# Antibody Fv variants at a helical surface of 2'-deoxynucleoside 5'-phosphate N-hydrolase 1

The binder covers a largely helical surface of 2'-deoxynucleoside 5'-phosphate N-hydrolase 1, together with adjoining loops and the start of a strand. Many side chains on this surface are acidic, with basic and nonpolar ones interspersed.

Target sequence: MNIYFCGSIRGGRQDVNIYQRIVKKLQQYGTVLTEHVSSGSLSEKGEDAALDGDKAIHDRDVEWLMMADVIVAEVTQPSLGVGYELGRAVALNKRVFCLFRPSSGKVLSAMIRGASTNSLFQVRDYTEDEVESILEKYFNTIGKN

The binder is an antibody Fv with a heavy and a light chain. Starting sequences: VH: QVQLQESGPGLVKPSETLSLTCTVSGFSISDYNWHWVRQAPGKGLEWLGVIGADGKTIYNTPFTSRLTISVDTSKNQFSLKLSSVTAADTAVYYCARQFSSYLDHWGQGTLVTVSS VL: EIVLTQSPDFQSVTPKEKVTITCRASQSVLLSLHWYQQKPDQSPKLLIKHAYLLASGIPSRFSGSGSGTDFTLTINSLEAEDAATYYCQQGYSNRLTFGQGTKLEIK

Backbone model:
């Protein structure tokens, strides 16, 4: 199973720890396509990151999004990039699981929360303590194909 | 259609500088990253380096002291210079366009022979 | 440096046979593993992108599989024109690396 994970990358990297926990859990269910987990030091990759360029990043991420069987998004931190990716996922009829932390004090965009159904696009409010169990229940449900 | 064509001298003397130019047509050079790859006779592909439209470069580690890659956006060209060449630098040299994380368009290749 | 090791280095094959070529990475490259075909005296040509996706114009007898460190290129029914050298390439890092190549010849 190919899993695309997205979360805020430019203006809201404060949540790196919860992203790493989510990616680590997702790896139990398949190959995780994401920019948010690196096996190397960010300082050692800084020069390489400077050459990624917006077009190369966009084209790679769109190709990964198209390959994904399911998209998991952490949507607590506002992100134009995540919003764009979710819009593309909906247009492609992809399965999407959005995770939001109400304890942040933030309000999730109506464009994301209002897209929620009991089918392909789901929005789940969570606390950090619940994230692994919520992911386990979600993937057990979709894995009973 | 994207087309890439390498040009430059086919023969270079030892200790001199190998200099090649890749001419790009069909796309603006400023939209992508551009690579040099070489292949010694009977050998595999060896990545040399990459340049972005902003002029930033990354070189393969063995070449960092000898290799310069540059871009000329007004001519839609990018270039390679490899200093202090030896017979081990005899190879077919390819320029290539990066799309996503792969090289989707390659030049025809040009053989450069390093010989006295 | 991410090292890619292909197997086998060389294979002599009969038309219509199924051919399998492997590529193993020294660390995970996720799905950023691509395959190229190079015929004698020609430039490499993109064959498979992101481990699975056929490049434009590539016949459906070619397929790719794998993720992370272990990848496979398959030619389901070999044709004479498939005699070439095949390379894997990782794009996980902007410092690209290629496998050493696998040469296929027709018996």
């Amino acid at each position: 199973m190919n899993i695309y994970f997205c979360g805020s990358i430019r203006g809201g990297r404060q949540d790196v720890n919860i992203y790493q926990r989510i990616v680590k859990k997702l790896q139990q269910y398949g190959t995780v396509l994401t920019e948010h987990v690196s096996s190397g030091s960010l300082s050692e990759k800084g020069e390489d990151a400077a050459l990624d360029g917006d077009k190369a990043i966009h084209d790679r991420d769109v190709e990964w999004l198209m390959m994904a069987d399911v998209i998991v998004a952490e949507v607590t931190q506002p992100s134009l990039g995540v919003g764009y990716e979710l819009g593309r996922a909906v247009a492609l009829n992809k399965r999407v699981f959005c995770l939001f932390r109400p304890s942040s004090g933030k309000v999730l965009s109506a464009m994301i929360r209002g897209a929620s159904t009991n089918s392909l696009f789901q929005v789940r409010d969570y606390t950090e303590d619940e994230v692994e169990s919520i992911l386990e229940k979600y993937f057990n449900t979709i894995g009973k194909n | 259609q994207v087309q890439l064509q390498e040009s430059g001298p086919g023969l270079v003397k030892p200790s001199e500088t190998l200099s090649l130019t890749c001419t790009v047509s069909g796309f603006s050079i400023s939209d992508y990253n551009w690579h040099w790859v070489r292949q010694a006779p009977g050998k595999g592909l060896e990545w040399l380096g990459v340049i972005g439209a902003d002029g930033k470069t990354i070189y393969n580690t063995p070449f960092t002291s000898r290799l310069t890659i540059s871009v000329d956006t007004s001519k839609n060209q990018f270039s390679l210079k490899l200093s202090s060449v030896t017979a081990a630098d005899t190879a077919v040299y390819y320029c290539a366009r990066q799309f996503s994380s792969y090289l989707d368009h390659w030049g025809q290749g040009t053989l450069v022979t390093v010989s006295s | 440096e991410i090292v890619l090791t292909q197997s086998p280095d060389f294979q002599s094959v009969t038309p219509k046979e199924k051919v399998t070529i492997t590529c193993r990475a020294s660390q995970s490259v996720l799905l950023s593993l691509h395959w190229y075909q190079q015929k004698p005296d020609q430039s490499p040509k993109l064959l498979i992108k992101h481990a699975y996706l056929l490049a434009s114009g590539i016949p459906s007898r070619f397929s790719g599989s794998g993720s992370g460190t272990d990848f496979t290129l398959t030619i389901n029914s070999l044709e004479a024109e498939d005699a070439a050298t095949y390379y894997c390439q990782q794009g996980y890092s902007n410092r690209l690396t290629f496998g050493q190549g696998t040469k296929l010849e027709i018996k």

All structures and outcomes here are computed predictions, plausible but untested by experiment. Residues are numbered sequentially along each chain, not by an antibody convention. Each trial mutates the parent sequence, meaning the best design up to that point, and is compared with it. The starting design has no reliably modelled position on the target.

## Heavy CDR3 and light CDR2

In trial 1, the binder is changed by heavy Tyr102Asp in CDR3, with no appreciable effect on predicted binding. A short acid replaces an aromatic ring, but neither version can be placed on the target with confidence, so contacts offer no explanation. The parent sequence is kept.

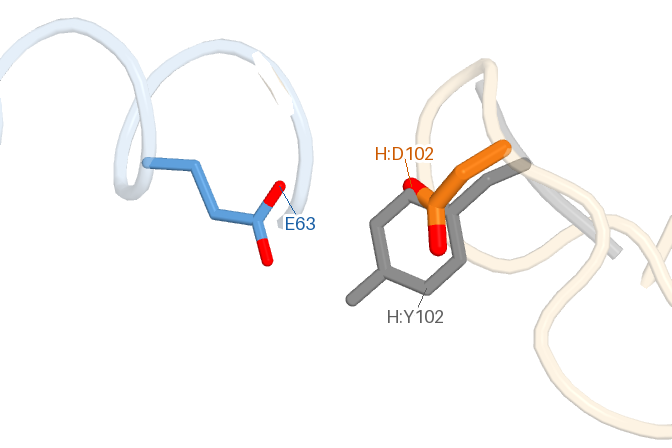
Heavy Tyr102Asp is shown near target Glu63, with the old side chain gray, the new one orange and the target residue blue. Each close-up shows one of several predicted models, with close polar atoms joined by dashes; some don't hold up in repeat predictions, and the text doesn't count them.

Trial 2 combines heavy Phe99His in CDR3 with light His50Ile in CDR2, and versus the parent sequence it is predicted to bind worse. The first mutation makes a ring more polar, and the second replaces a polar ring with a branched hydrocarbon. The binding geometry remains uncertain, and the loss cannot be assigned to either mutation. Both are dropped.

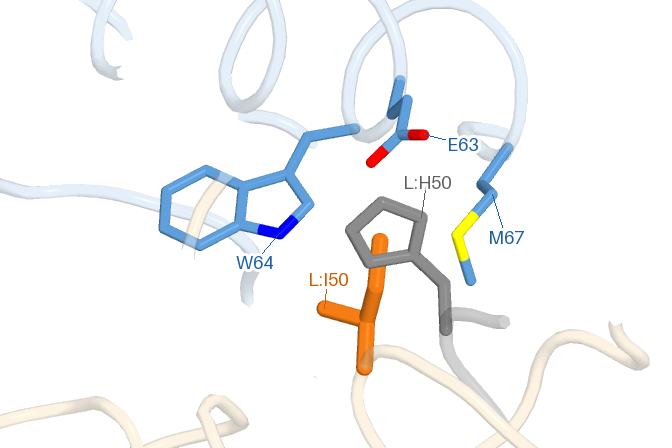
Light His50Ile is shown with target Glu63, Trp64 and Met67.

If heavy Phe99Asn is made alone, as in trial 3, the binder is expected to bind about equally well. The small amide grazes target Asp59, whereas the phenylalanine has no dependable placement for comparison. So marginal a contact probably adds little, and the parent sequence stands.

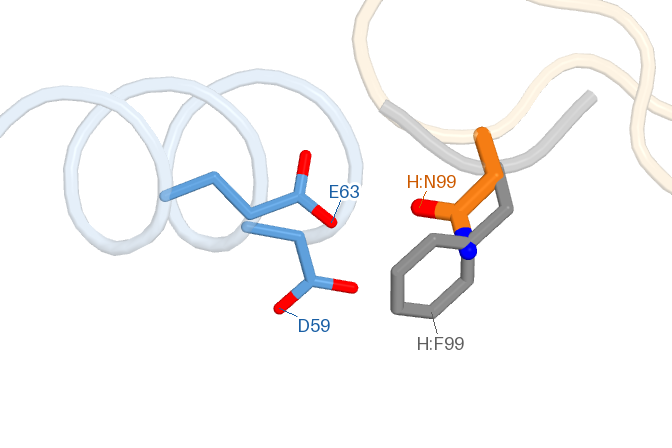
Heavy Phe99Asn is shown with target Asp59 and Glu63.

Introduced in trial 4, light Leu53Ile in CDR2 is a predicted improvement for binding. The Fv now takes up a defined position, with the isoleucine resting against target Met67. Leucine and isoleucine are equal in size and differ in where they branch, which suggests that shape matters in this nonpolar contact. The mutation enters the parent sequence.

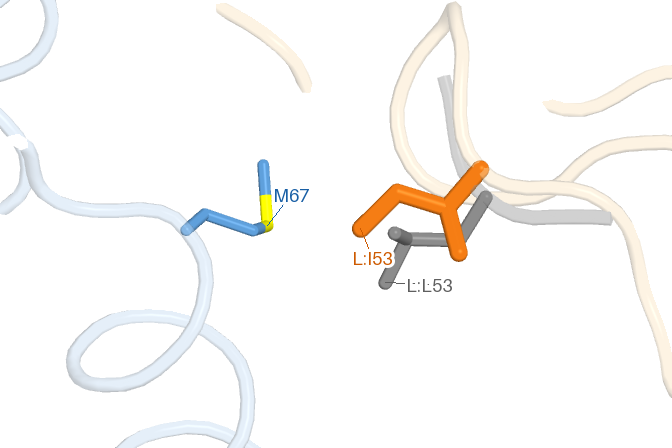
Light Leu53Ile is shown with target Met67.

With heavy Tyr102Leu, in trial 5, the binder is predicted to hold the target far less tightly. In the new parent sequence, this tyrosine lies against target Glu63 and hydrogen-bonds to it. A leucine side chain cannot form that bond, and the variant loses its defined position. The neutral aspartate of trial 1 is compatible with an important role for tyrosine, since that background may have had no settled interface to lose. Tyrosine is retained.

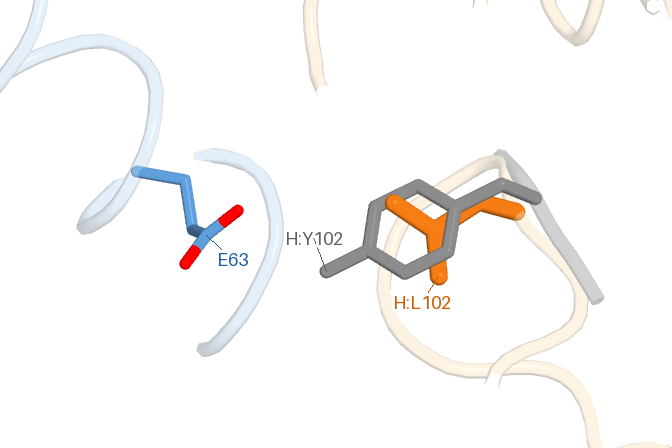
Heavy Tyr102Leu is shown with target Glu63.

Trial 6, heavy Ser100Tyr in CDR3, is flagged for a possible large loss of computed affinity. The serine sits against target Arg60 and hydrogen-bonds to target Glu63, while the tyrosine variant yields no reliable complex. A likely reason is that a small hydroxyl-bearing residue fits close to the helix where a bulky ring cannot. The mutation is dropped.

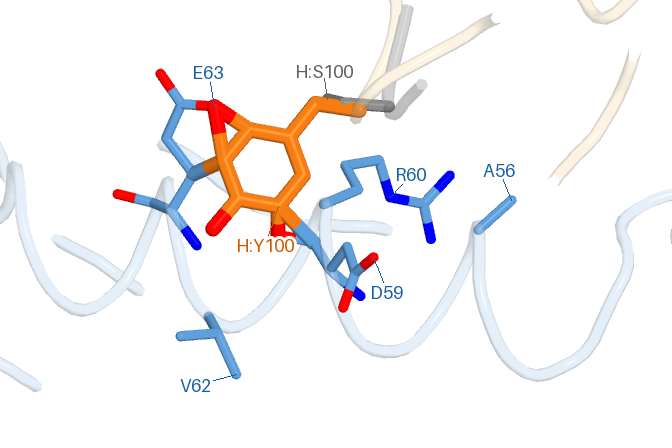
Heavy Ser100Tyr is shown with target Ala56, Asp59, Arg60, Val62 and Glu63.

## Both CDR3 loops and the region around light CDR2

In trial 7, the binder is changed by heavy Ser100Glu and light Asn94Tyr, and a large impairment of predicted binding follows. In the parent sequence, the serine bonds to target Glu63 and the asparagine, in light CDR3, contacts target Asp48. The variant has no dependable placement. Repulsion between the new glutamate and target Glu63 is plausible, although this trial does not separate the mutations. Neither is kept.

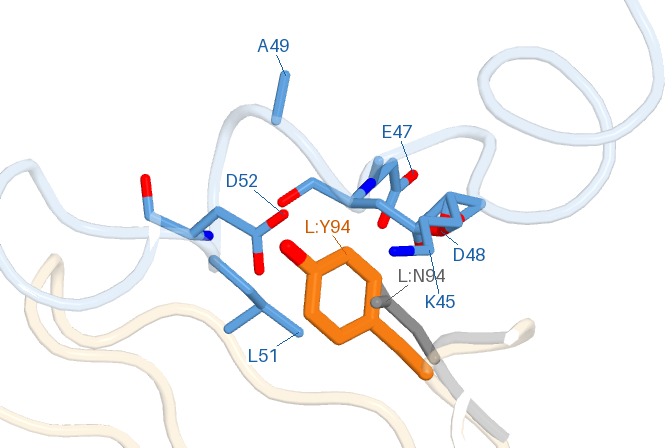
Light Asn94Tyr is shown with target Asp48, Ala49, Leu51 and Asp52, with the variant overlaid on the earlier design's pose.

Trial 8 pairs heavy Ser100Trp with light Tyr92Leu, and versus the parent sequence it is modelled to bind far worse. Light Tyr92, in CDR3, lies against target Gly40 and hydrogen-bonds to the target backbone at Gly40 and Ser41. The pair removes hydrogen-bonding hydroxyls from both CDR3 loops and puts a very large ring in the serine's place. Either change could account for the poorly defined complex, and both are discarded.

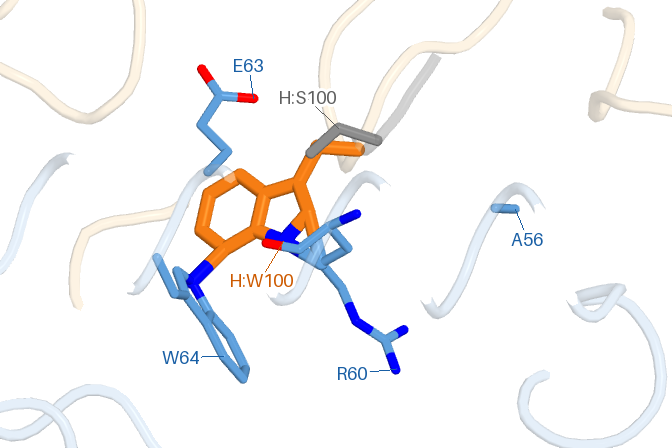
Heavy Ser100Trp is shown with target Ala56, Arg60, Glu63 and Trp64.

If light Ser93Asp and light Asn94Lys are made together in CDR3, as in trial 9, the binder is expected to bind about equally well. The serine's faint contact with target Lys45 disappears, and the aspartate finds no lasting partner. The lysine trades the asparagine's packing against target Asp48 for a hydrogen bond to that residue's backbone, and it also contacts target Ala49 and Asp52. Nearby, light Tyr92 gains contact with target Val37. An added acid near an acidic surface might offset an added base, but both mutations could simply be neutral. The parent sequence is unchanged.

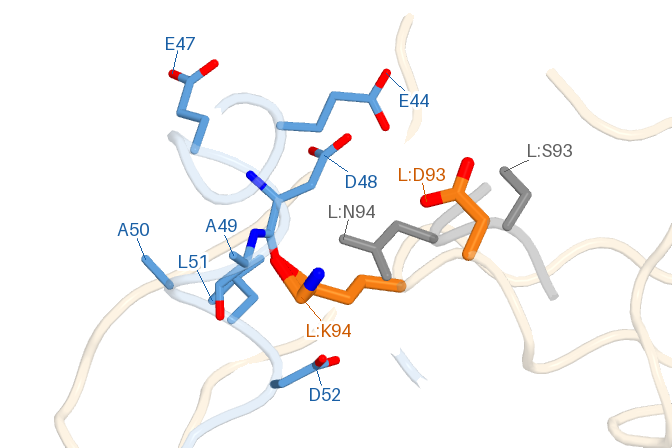
Light Ser93Asp and Asn94Lys are shown with target Glu44 and the stretch from Glu47 to Asp52.

Introduced together in trial 10, light Lys49Thr and light Tyr92Gln are a predicted setback for binding. Light Lys49 is a framework residue, yet it forms a salt bridge with target Glu63 that an uncharged threonine cannot replace. Glutamine can donate hydrogen bonds but may not reach the target backbone at Gly40 and Ser41 as tyrosine does. The variant's position is uncertain, and each mutation's share of the loss is unknown. Neither is carried forward.

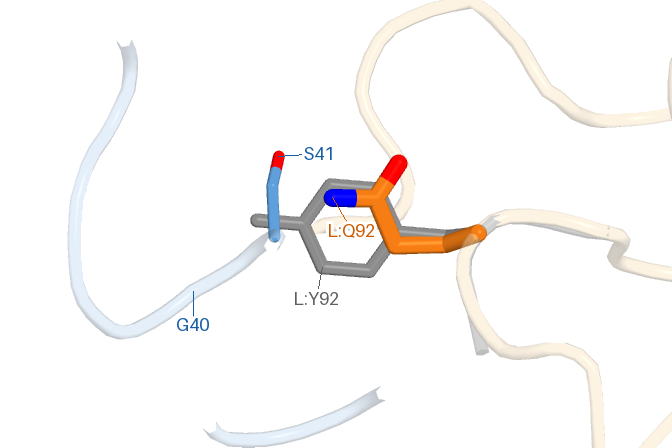
Light Tyr92Gln is shown with target Gly40 and Ser41, with the variant overlaid on the earlier design's pose.

With heavy Phe99Ile, in trial 11, the prediction is that the binder may well hold the target less tightly. The phenylalanine lies against target Asp59 and Glu63, a helical turn apart, while the isoleucine variant settles into no clear position. A flat ring may span this stretch better than a branched chain does. That inference applies only to the present background, because asparagine is neutral in the poorly placed starting design. Phenylalanine stays.

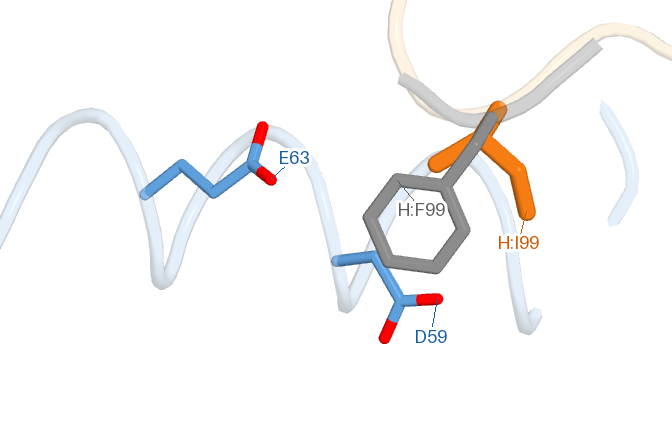
Heavy Phe99Ile is shown with target Asp59 and Glu63.

Trial 12, light Ile53Phe, is flagged as possibly making no difference to computed affinity. The ring keeps the contact with target Met67 and extends to target Asn2 and Leu33. Light Lys49 gains packing against target Glu63 and Met67, and light His50 gains a hydrogen bond to target Trp64. In exchange, target Glu63 loses its hydrogen bond from heavy Ser100 and its packing with light His50, while light Leu31 leaves target Met67. The gains and losses appear to cancel, and isoleucine is retained.

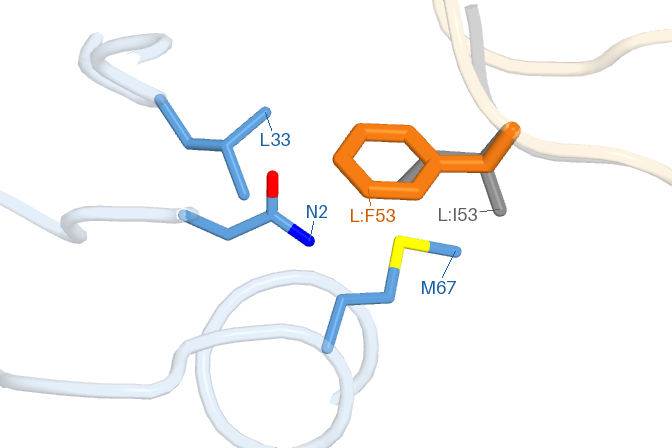
Light Ile53Phe is shown with target Asn2, Leu33 and Met67, with the old binder overlaid on the new pose.

## Heavy CDR2 and light CDR1 and CDR3

In trial 13, the binder is changed by heavy Asp54Lys in CDR2 and light Asn94Lys, and a large enhancement of predicted binding follows. Heavy Asp54 has no stable partner, and its replacement only brushes target Ala50. Light Lys94 keeps the asparagine's contact with target Asp48, adds target Leu51 and forms a salt bridge with target Asp52, although it approaches the like charge of target Arg60.

Heavy CDR1 also engages: its Asp31 contacts target Lys55, while its Tyr32 and Asn33 hydrogen-bond to target Asp59 and Asp52, respectively. Light Leu31 gives up target Leu33 and Met67, and light Tyr52 also leaves that methionine. Removing an acid and adding lysines plausibly suits this acidic region. Trial 9, where light Lys94 comes with a new acid and brings no gain, fits that reading, but neither mutation is tested alone. Both enter the parent sequence.

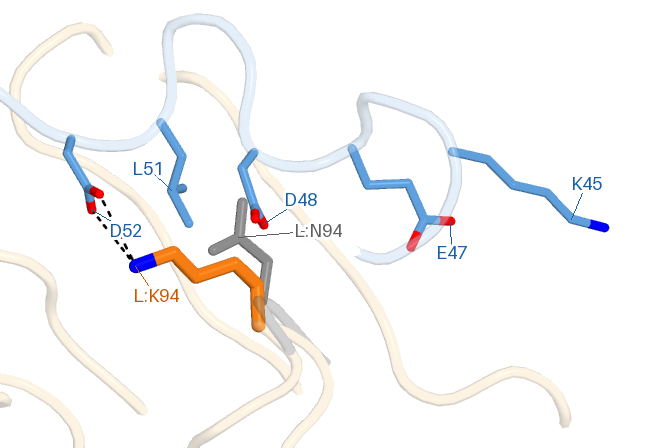
Light Asn94Lys is shown with target Lys45, Glu47, Asp48, Leu51 and Asp52.

Trial 14 makes light Ser32Phe in CDR1, and versus the parent sequence it is predicted to bind better. The serine makes no persistent contact, whereas the phenylalanine rests against target Trp64. Covering part of that large aromatic side chain with another nonpolar ring probably explains the gain. The mutation is carried forward.

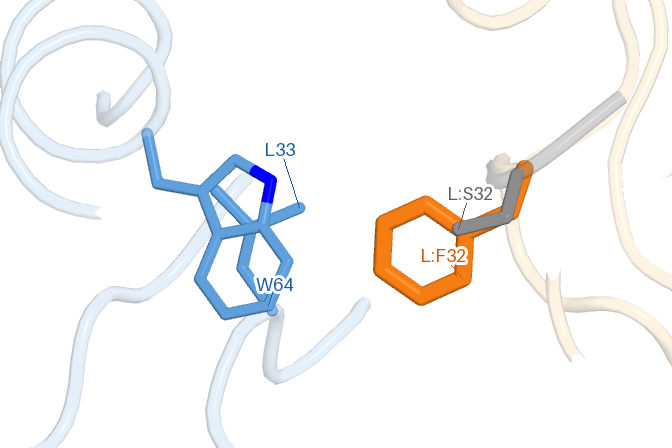
Light Ser32Phe is shown with target Leu33 and Trp64.

If heavy Lys54Arg is made, as in trial 15, the binder is expected to bind about equally well. The lysine skims target Ala50, Leu51 and Asp52, while the arginine forms a salt bridge with target Asp54. Both are positively charged, and the new ion pair may barely repay the cost of shedding water. Lysine is kept.

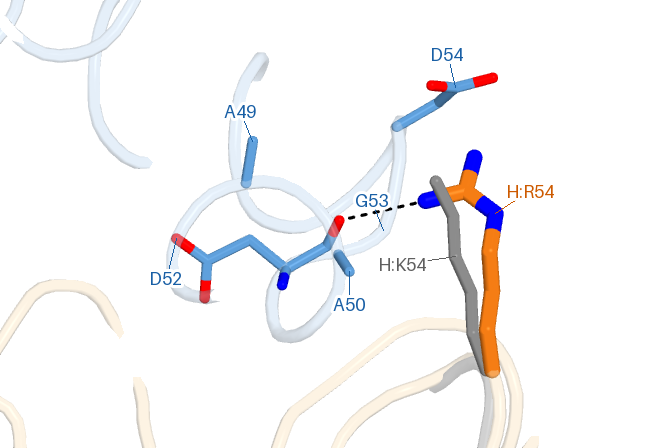
Heavy Lys54Arg is shown with target Ala49, Ala50, Asp52, Gly53 and Asp54.

Introduced in trial 16, light Lys94Arg is a roughly neutral change for predicted binding. In the current parent sequence, the lysine lies against target Asp48 and Leu51 without the salt bridge seen in trial 13. Arginine preserves this packing and pairs with the charges of target Asp48 and Asp52. However, it comes close to the positive target Arg60, and heavy Val50 loses contact with target Leu51. These costs may balance the new salt bridges, and the parent sequence stands.

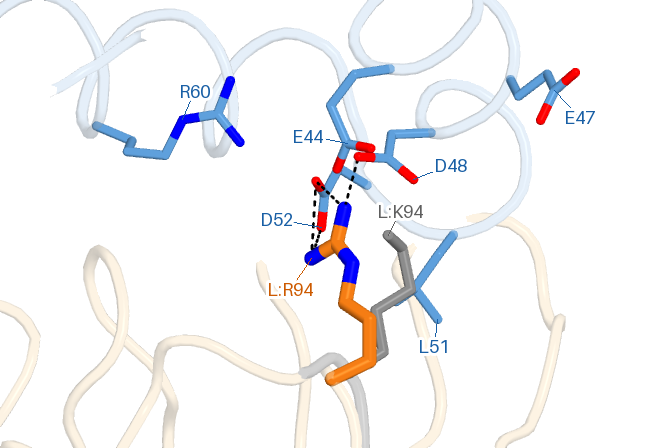
Light Lys94Arg is shown with target Asp48, Leu51, Asp52 and Arg60.

With light Lys94Tyr, in trial 17, the binder is predicted to hold the target much as before. The tyrosine keeps the contacts with target Asp48 and Leu51, spreads onto target Ala49 and Asp52, and hydrogen-bonds to the latter. Light Leu30 also gains contact with target Thr31. A positive charge at light position 94 therefore seems dispensable in this background when packing and hydrogen bonding take its place. The mutation is not adopted.

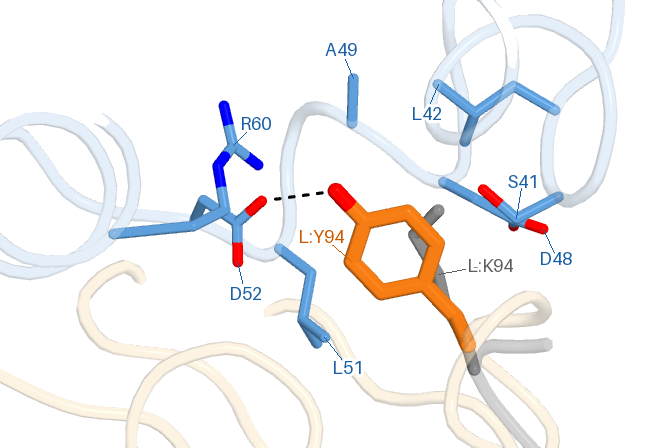
Light Lys94Tyr is shown with target Asp48, Ala49, Leu51, Asp52 and Arg60.

## The interface as a whole

The best design of the series is that of trial 14, which carries heavy Asp54Lys and light Ser32Phe, Leu53Ile and Asn94Lys. It is predicted to bind far better than the starting design, and its interface is modelled with confidence.

Final sequences: VH: QVQLQESGPGLVKPSETLSLTCTVSGFSISDYNWHWVRQAPGKGLEWLGVIGAKGKTIYNTPFTSRLTISVDTSKNQFSLKLSSVTAADTAVYYCARQFSSYLDHWGQGTLVTVSS VL: EIVLTQSPDFQSVTPKEKVTITCRASQSVLLFLHWYQQKPDQSPKLLIKHAYILASGIPSRFSGSGSGTDFTLTINSLEAEDAATYYCQQGYSKRLTFGQGTKLEIK

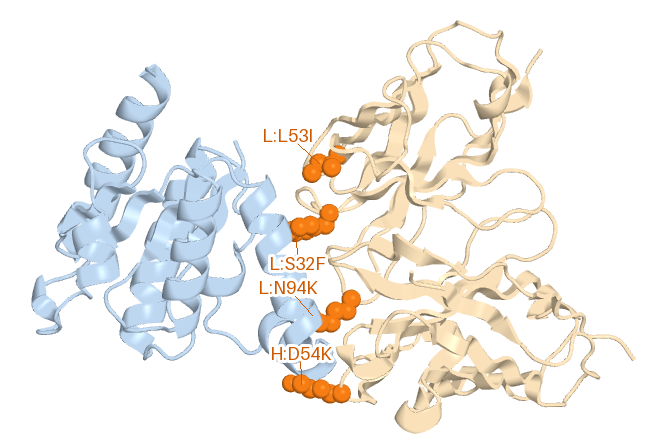
The whole final complex is shown with the target pale blue, the binder pale orange and the side chains that differ from the start as orange spheres.

The predictions favor a binder that surrounds target Glu63, with hydrogen bonds from a small heavy Ser100 and an aromatic heavy Tyr102, a salt bridge from light Lys49, and the ring of heavy Phe99 alongside. Next to this polar center, they favor nonpolar cover: phenylalanine at light position 32 for target Trp64, and isoleucine or phenylalanine at light position 53 for target Met67.

Along target Asp48 to Asp54, the favored combination is lysine or arginine at heavy position 54 with a long side chain at light position 94, where lysine, arginine and tyrosine all reach target Leu51 and fare alike. Heavy CDR1 adds hydrogen bonds, as does light Tyr92, whose partner in the final design is target Glu35.

The predictions argue against tyrosine at heavy position 100, and probably against other bulky or acidic residues there, although those are tested only in pairs. They also disfavor aliphatic replacements for the rings at heavy positions 99 and 102. Light Lys49, His50 and Tyr92 are best left in place, on the weaker evidence of paired mutations. Extra contacts alone are a poor guide, since several variants add them with no gain in predicted binding.